Designing a minibinder against FabZ

A binder at this site has to give up bound water and fit a mixed surface of greasy side chains, polar groups and backbone, spread over strand, helix and loop. The target is the 3-hydroxyacyl-[acyl-carrier-protein] dehydratase FabZ from the PVC group of bacteria, and the binder is a 67-residue miniprotein.

Target sequence: MRKEIDALLKNFVSDGDAASAELAFPAGFSGFQGHFPEQPVLPGVCQLTLAMVMADRMCGKRMKMGAATNAKFVAMVVPDQPLEIKCTLADGTLSASLTSKGERVGQFKLKVEHA

Starting binder: SNYPYELKVSIKKLSSKQIAQLIPILSYQGGADSLDWYPVGELSVEAFFDTEEKLERSKKLVKKFLN

Structure prediction before any mutation:
């Protein structure tokens, strides 16, 4: 899944401690399969995986996901919805914020560990 | 506290796919206001709710899902 999500990222910018990117999940994205088939909604775990793709890019290698805390999945994500993710990495904790056209979609904190 | 109702779900016997399905069940169907996920140590997902009704709904959804 990380490889598939990484291919969707556009306009990735990072200073090492903070990063942002833009994306949209196409209708054919693997995360829509087998979940709520009448309402194709992106599972919250895919938002966590998206944040780990950001962490991998920020750190320059594949990172291990630890605990996720304070996860708030505010709005459903549908196919082709324009998204922006913003991340900060401090003391092994990635804070992630996902928005669409300025509206909150989700936010959470992830422990990011070397594999 | 803002989210006084808590549901703790053990993930010790759950596959990665079951855990991935559990999170949206709690968030979108159950209405959890916040989640904590501990993939090591406690091996749990903990959901927090602002109402008892959301907690009771989520208990039923998780029970159905794990059966």
């Amino acid at each position: 899944m990380r490889k598939e999500i990484d291919a969707l990222l556009k306009n990735f910018v990072s200073d090492g401690d903070a990063a942002s990117a833009e994306l949209a999940f196409p209708a054919g994205f693997s995360g829509f399969q087998g979940h709520f088939p009448e309402q194709p909604v992106l599972p919250g775990v895919c938002q966590l995986t998206l944040a780990m793709v950001m962490a991998d890019r920020m750190c320059g290698k594949r990172m291990k996901m630890g605990a996720a805390t304070n996860a708030k999945f505010v709005a459903m994500v549908v196919p082709d919805q324009p998204l922006e993710i913003k991340c900060t990495l401090a003391d092994g904790t990635l804070s992630a914020s996902l928005t669409s056209k300025g509206e909150r979609v989700g936010q959470f904190k992830l422990k990011v560990e070397h594999a | 506290s803002n989210y006084p109702y808590e549901l703790k779900v053990s993930i010790k016997k759950l596959s990665s796919k079951q855990i991935a399905q559990l999170i949206p069940i709690l968030s979108y169907q159950g209405g959890a206001d916040s989640l904590d996920w501990y993939p090591v140590g406690e091996l749990s997902v903990e959901a927090f709710f602002d109402t008892e009704e959301k907690l009771e709904r989520s208990k039923k959804l998780v029970k159905k899902f794990l059966n």

All structures and outcomes here reflect a computer model's judgment of the interface, and none comes from an experiment. Each mutant is made from the best design so far, the incumbent, and compared with it. The first incumbent is the starting binder, which the model cannot place reliably on the target.

Problem: What's the likely effect of I23K?

Solution: Likely a loss in predicted binding. The edit replaces a hydrophobic side chain in the binder's first helix with a charged one. Neither version has a dependable pose, so contacts cannot explain the loss.

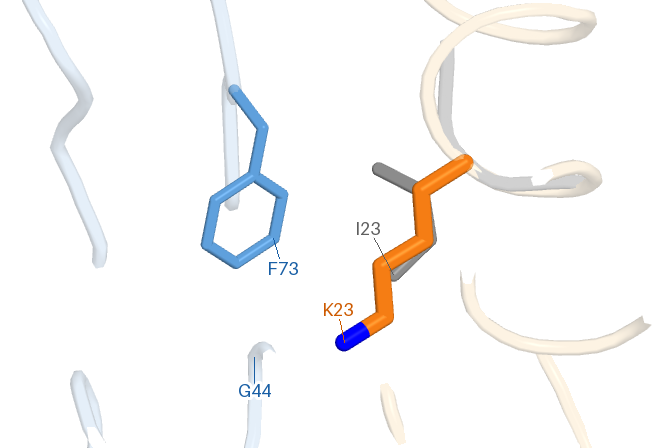
I23K near target G44 and F73, with the old binder laid onto the new pose, the old side chain gray, the new one orange and target residues blue. In every panel, a dashed line is a polar contact in that particular model; the text follows the consensus of the predictions, so the two can differ.

Problem: Compared with the incumbent, does S34E improve binding?

Solution: No, predicted binding is on a par. In the binder's second strand, E34 hydrogen-bonds to target N70 and rests against N70 and K72. These contacts bring no clear advantage, and the edit is set aside.

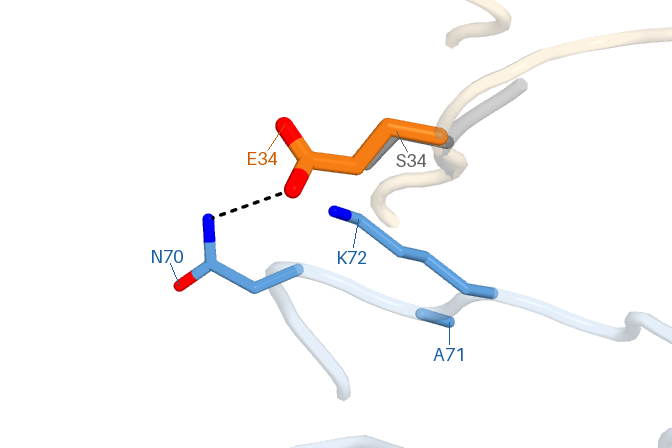
S34E beside target N70, A71 and K72.

Problem: Does P39R cost us anything in binding?

Solution: Yes, predicted binding falls. A rigid proline in a binder loop becomes a flexible, charged arginine. That may loosen the loop, but with neither version reliably docked, the cause stays open.

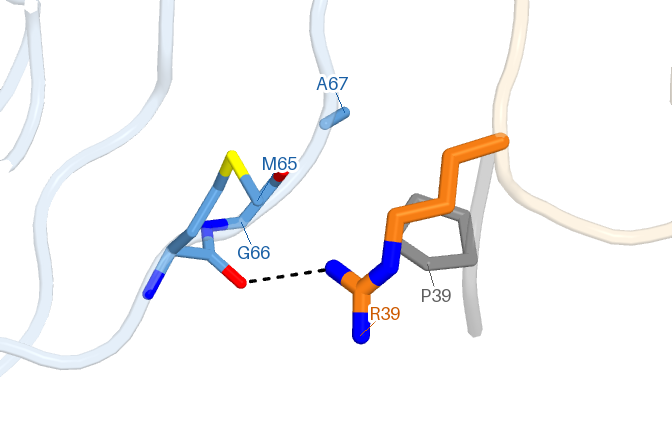
P39R beside target M65, G66 and A67.

Problem: Does Y3D+Y38R weaken or strengthen binding?

Solution: Neither; predicted binding is steady. Binder D3, in a loop, makes no lasting contact, while R38, in the second strand, only grazes target A67 and T69. The starting binder remains the incumbent.

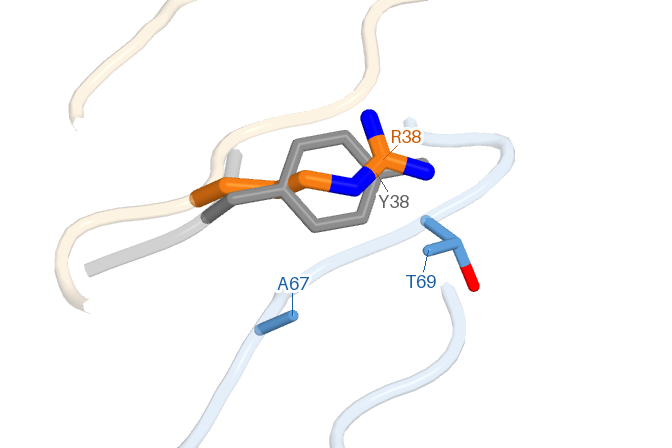
Y38R beside target A67 and T69.

Problem: What's W37Y likely to do to binding?

Solution: The model expects it to enhance binding, and this mutant becomes the incumbent. The binder now has a defined pose, with Y37 of its second strand against target L48 and A68 and its backbone hydrogen-bonded to that of A68. Tyrosine plausibly fits this hydrophobic patch better than the bulkier tryptophan, letting the strands pair.

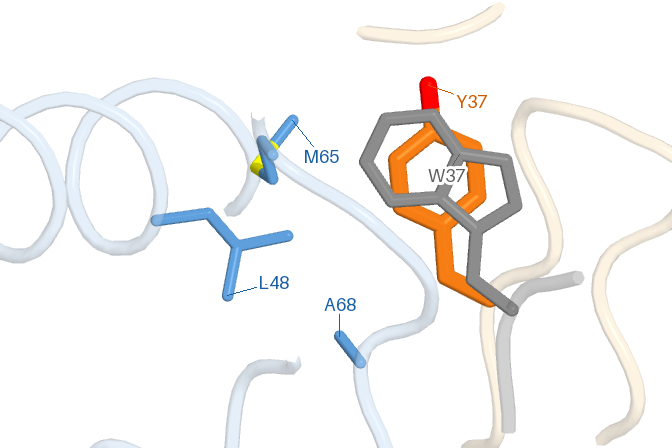
W37Y beside target L48, M65 and A68.

Problem: What's the likely effect of D33Q+L35I?

Solution: Likely no real change in predicted binding, so neither edit is kept. In the binder strand, position 33 still skims target A71 and K72. Like leucine, I35 lies against target F73 and keeps the backbone hydrogen bonds to N70 and A71. Contacts gained and lost elsewhere appear to balance.

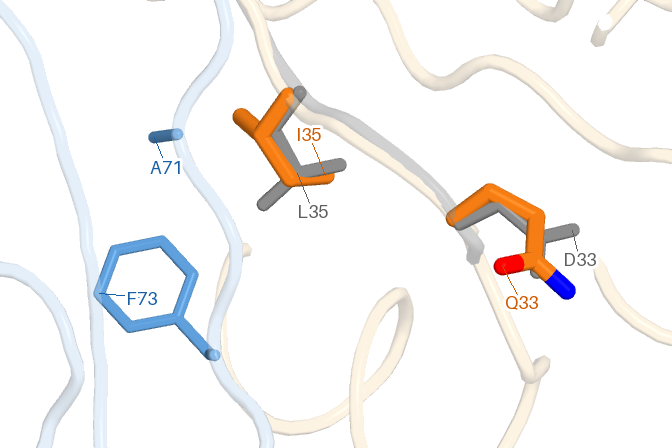
D33Q+L35I beside target A71 and F73.

Problem: Does the K17Y+Y28L version bind better than the incumbent?

Solution: No, predicted binding declines. Both edits lie in the binder's first helix. Y28 touches target V41, F73, A75 and M76 and hydrogen-bonds to the A75 backbone, whereas L28 reaches only M76. Binder position 17 stays marginal, and S34 trades its hydrogen bond to target N70 for packing. Losing the broad ring and hydroxyl of Y28 is a plausible cause, though the edits are not tested separately.

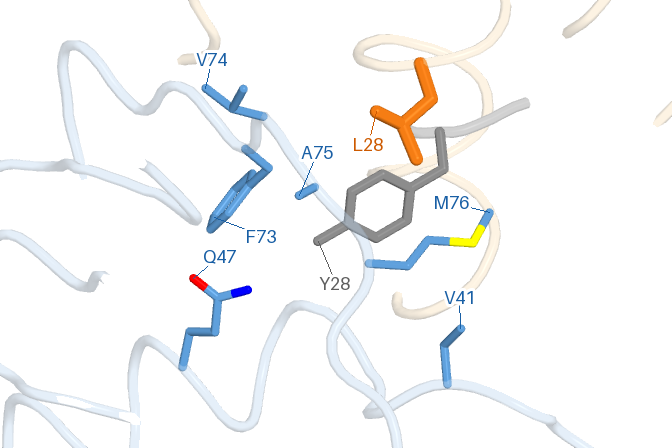
Y28L beside target V41, F73, A75 and M76.

Problem: Does S34K+L35R cost us anything in binding?

Solution: Yes, the predicted loss is large. In the incumbent's strand, S34 hydrogen-bonds to target N70, while L35 pairs with the backbone of N70 and A71 and covers F73. The mutant can no longer be placed with confidence. A charge against target F73, or repulsion from target K72, could be responsible, but neither edit can be singled out.

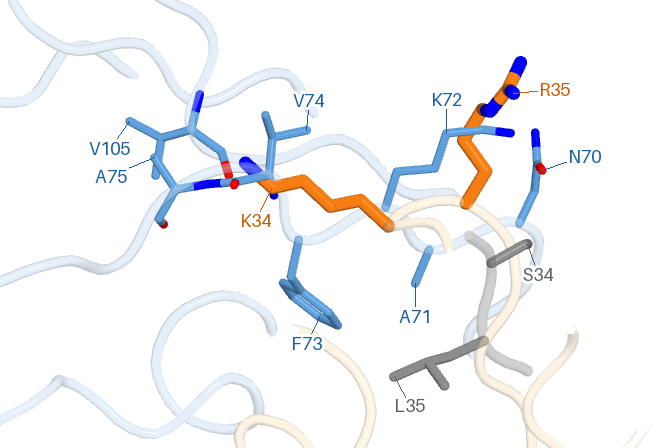
S34K+L35R, laid onto the earlier design's pose, near target N70, A71, K72 and F73.

Problem: Does K17E+S34L weaken or strengthen binding?

Solution: Neither; modelled binding holds and the incumbent stays. Binder E17 just brushes target H35. L34 replaces the hydrogen bond to target N70 with packing, and binder D33 gains a salt bridge to target K72. The exchange seems roughly even.

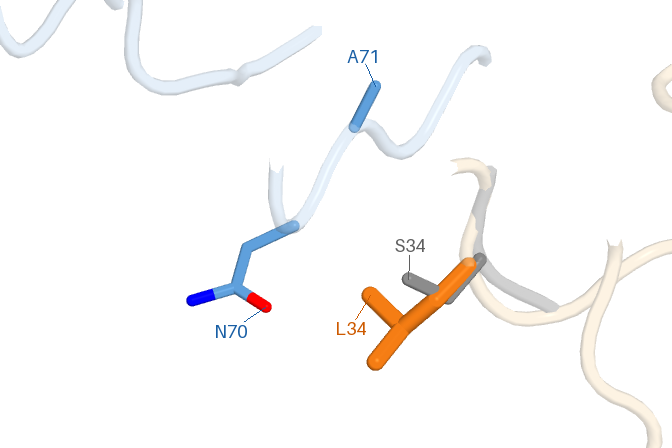
S34L beside target N70 and A71.

Problem: What's A20E likely to do to binding?

Solution: Likely nothing, by the prediction, so alanine stays. Both side chains rest on target V45 from the binder's first helix. Glutamate may supply that contact through its carbon stem while leaving its charge in water.

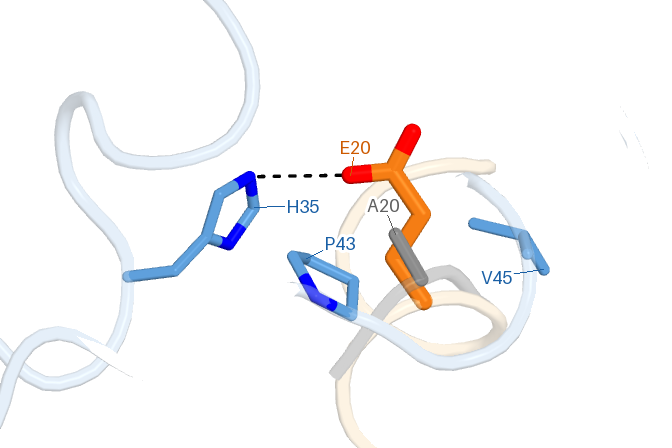
A20E beside target H35, P43 and V45.

Problem: What's the likely effect of I23H?

Solution: Likely a loss in predicted binding. Binder I23 sits against target G44, V45 and F73. Histidine gives up V45, picks up P43 and hydrogen-bonds to the G44 backbone. Binder Q21 gains contacts, but A20 leaves target V45, S27 leaves target F73, and S34 loses its bond to target N70. Together with I23K, this suggests that the position suits a nonpolar side chain.

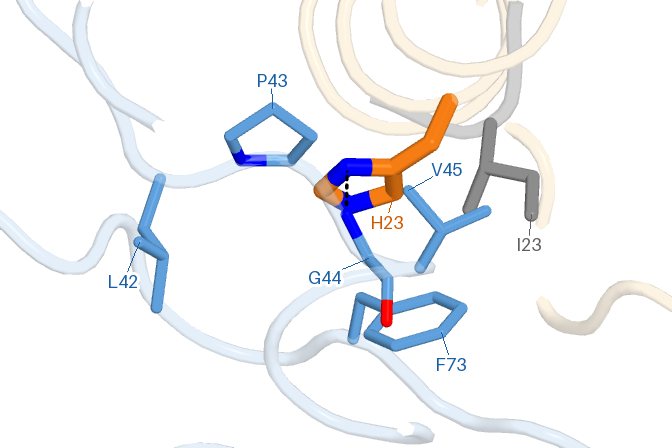
I23H beside target P43, G44, V45 and F73.

Problem: Compared with the incumbent, does P24E improve binding?

Solution: Yes, predicted binding improves greatly, and the edit joins W37Y in the incumbent. In the binder's first helix, proline scarcely reaches target P43 and G44. Glutamate presses against P43 and hydrogen-bonds to the backbone of G44, where a target helix begins. Free backbone NH groups at the start of a helix suit a carboxylate, which may explain the gain. Removing proline may also steady the binder's own helix.

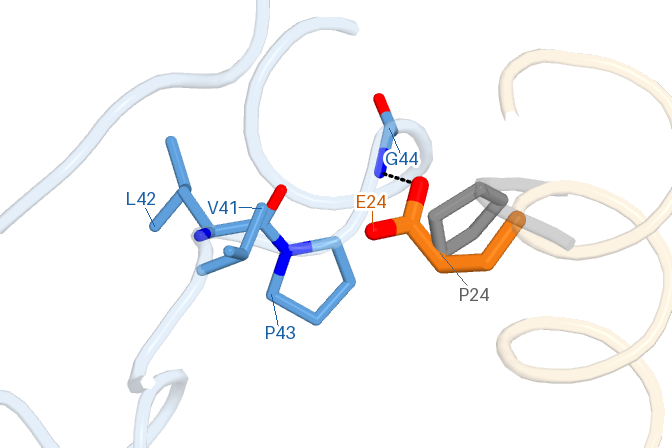
P24E beside target V41, L42, P43 and G44.

Problem: Does D33N cost us anything in binding?

Solution: No cost; predicted binding holds, and the incumbent is unchanged. Either residue at this binder strand position has only glancing contact with target A71 and K72, so its charge seems to matter little.

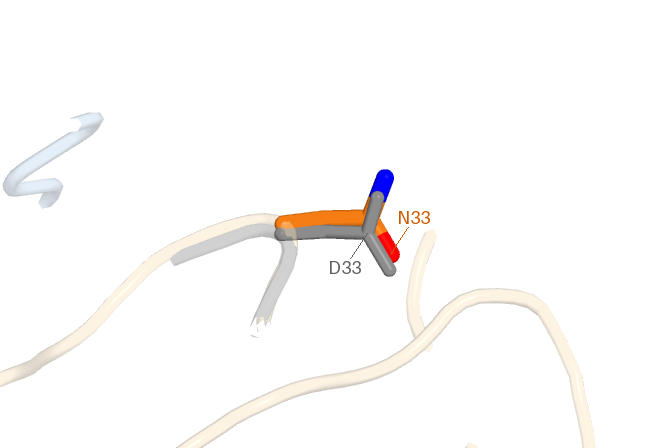
D33N, with no target residue close enough to be drawn.

Problem: Does S16K weaken or strengthen binding?

Solution: Neither; computed binding is steady, and serine stays. This position in the binder's first helix has no persistent target contact before or after, which probably explains the tolerance.

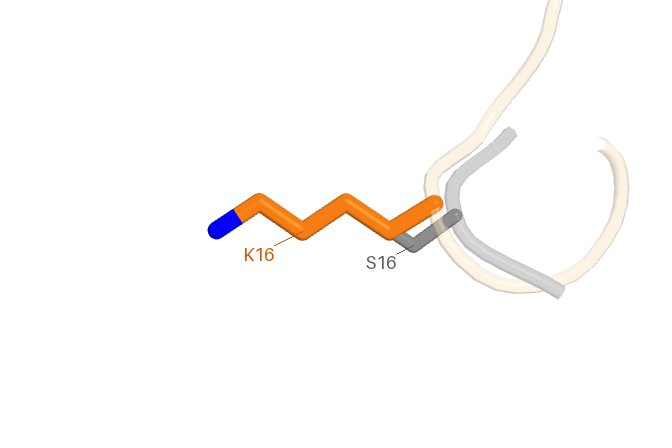
S16K, with no target residue near enough to show.

Problem: What's L35M likely to do to binding?

Solution: Likely nothing, according to the model, so leucine is retained. Binder M35 preserves both the backbone pairing with target N70 and A71 and the contact with F73. Leucine, isoleucine and methionine all appear to offer enough hydrophobic surface here.

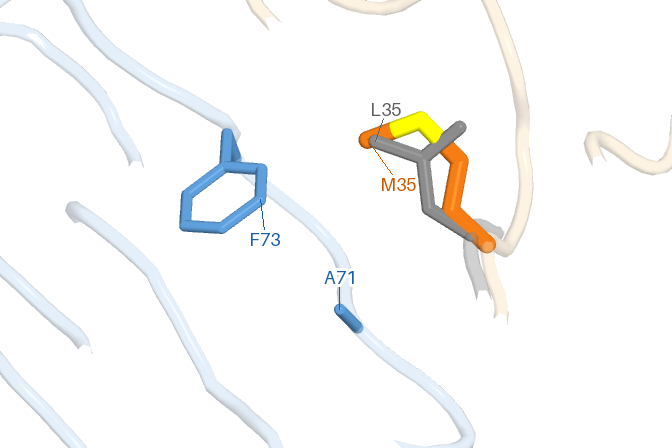
L35M beside target A71 and F73.

Problem: What's the likely effect of K17R?

Solution: Likely no real change in predicted binding, and the edit is dropped. Both side chains are positive, and both merely graze target H35 from the binder helix.

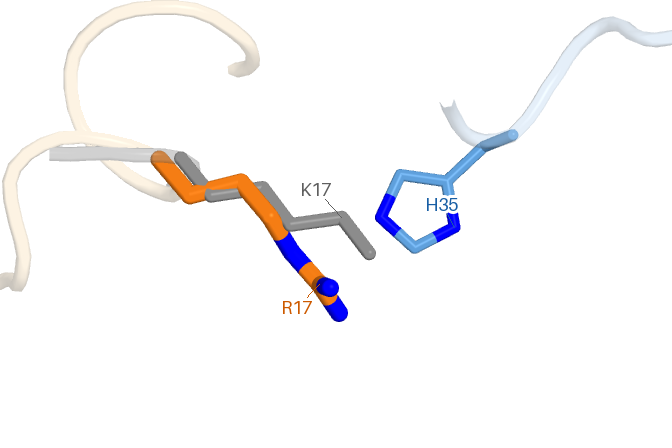
K17R beside target H35.

Problem: Does the E24D+D33N version bind better than the incumbent?

Solution: Yes, predicted binding improves, and both edits are carried forward. Binder D24 keeps the contact with target P43 and the bond to the G44 backbone, and adds a hydrogen bond to target H35. Binder N33 remains peripheral, while S34 now leans on target N70 and K72. Since D33N alone makes no real difference, the shorter acid at 24 is the likelier source of the gain, though the edits could cooperate.

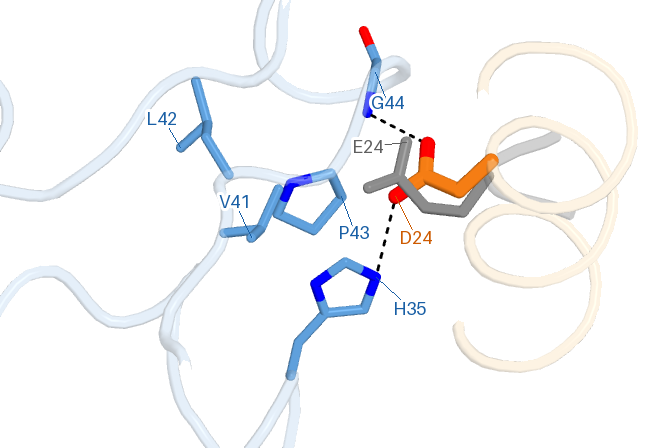
E24D beside target H35, P43 and G44.

Problem: Does Y37G cost us anything in binding?

Solution: Yes, predicted binding drops sharply. Binder Y37 lies against target L48 and A68 and pairs with the A68 backbone, but with glycine the model finds no trustworthy pose. Glycine removes the ring and makes the strand more flexible, and either change could undo the pairing.

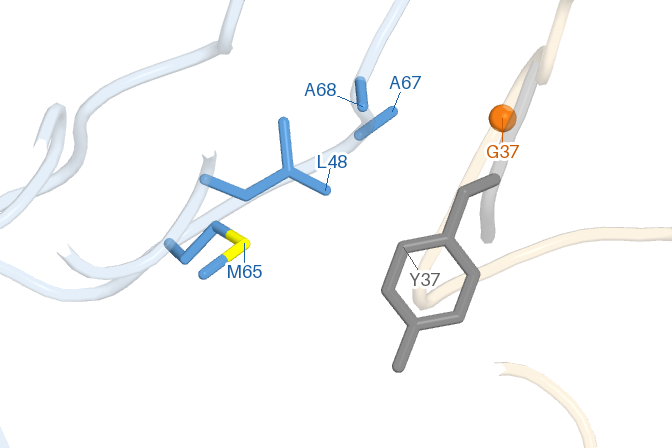
Y37G beside target L48, M65, A67 and A68.

The best design overall is W37Y+P24D+D33N relative to the start. It has a confidently modelled interface and is predicted to bind far better than the starting binder.

Final binder: SNYPYELKVSIKKLSSKQIAQLIDILSYQGGANSLDYYPVGELSVEAFFDTEEKLERSKKLVKKFLN

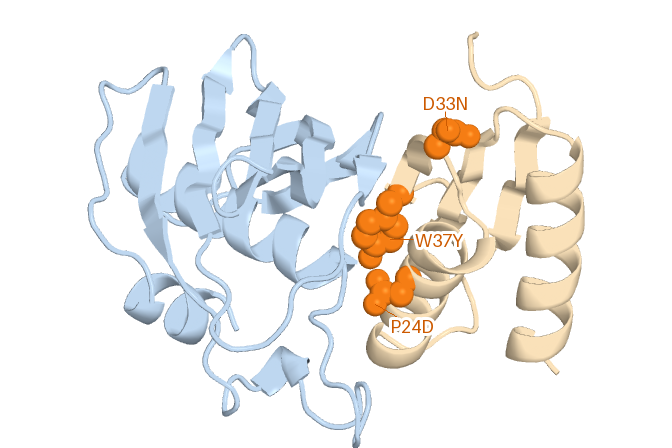
The whole final complex, with the target pale blue, the binder pale orange and side chains that differ from the start as orange spheres.

For this target, the predictions favor a binder strand that pairs with the backbone of target A68, N70 and A71. On that strand they favor tyrosine at 37 against target L48 and A68, and a hydrophobic side chain at 35 against target F73. Binder D36, Y38 and P39 extend the contact along the target strand.

On the binder helix, they favor an acid at 24, apparently best as aspartate, which reaches both target H35 and the G44 backbone. They also favor keeping nonpolar I23 against target F73, and probably Y28 across target F73, A75 and M76. Binder positions 16, 17, 20, 33 and 34 each accept some substitution with little predicted effect. The choices to avoid in the binder, by these predictions, are lysine or histidine at 23, proline at 24, glycine or tryptophan at 37, arginine at 39, and the combinations S34K+L35R and K17Y+Y28L.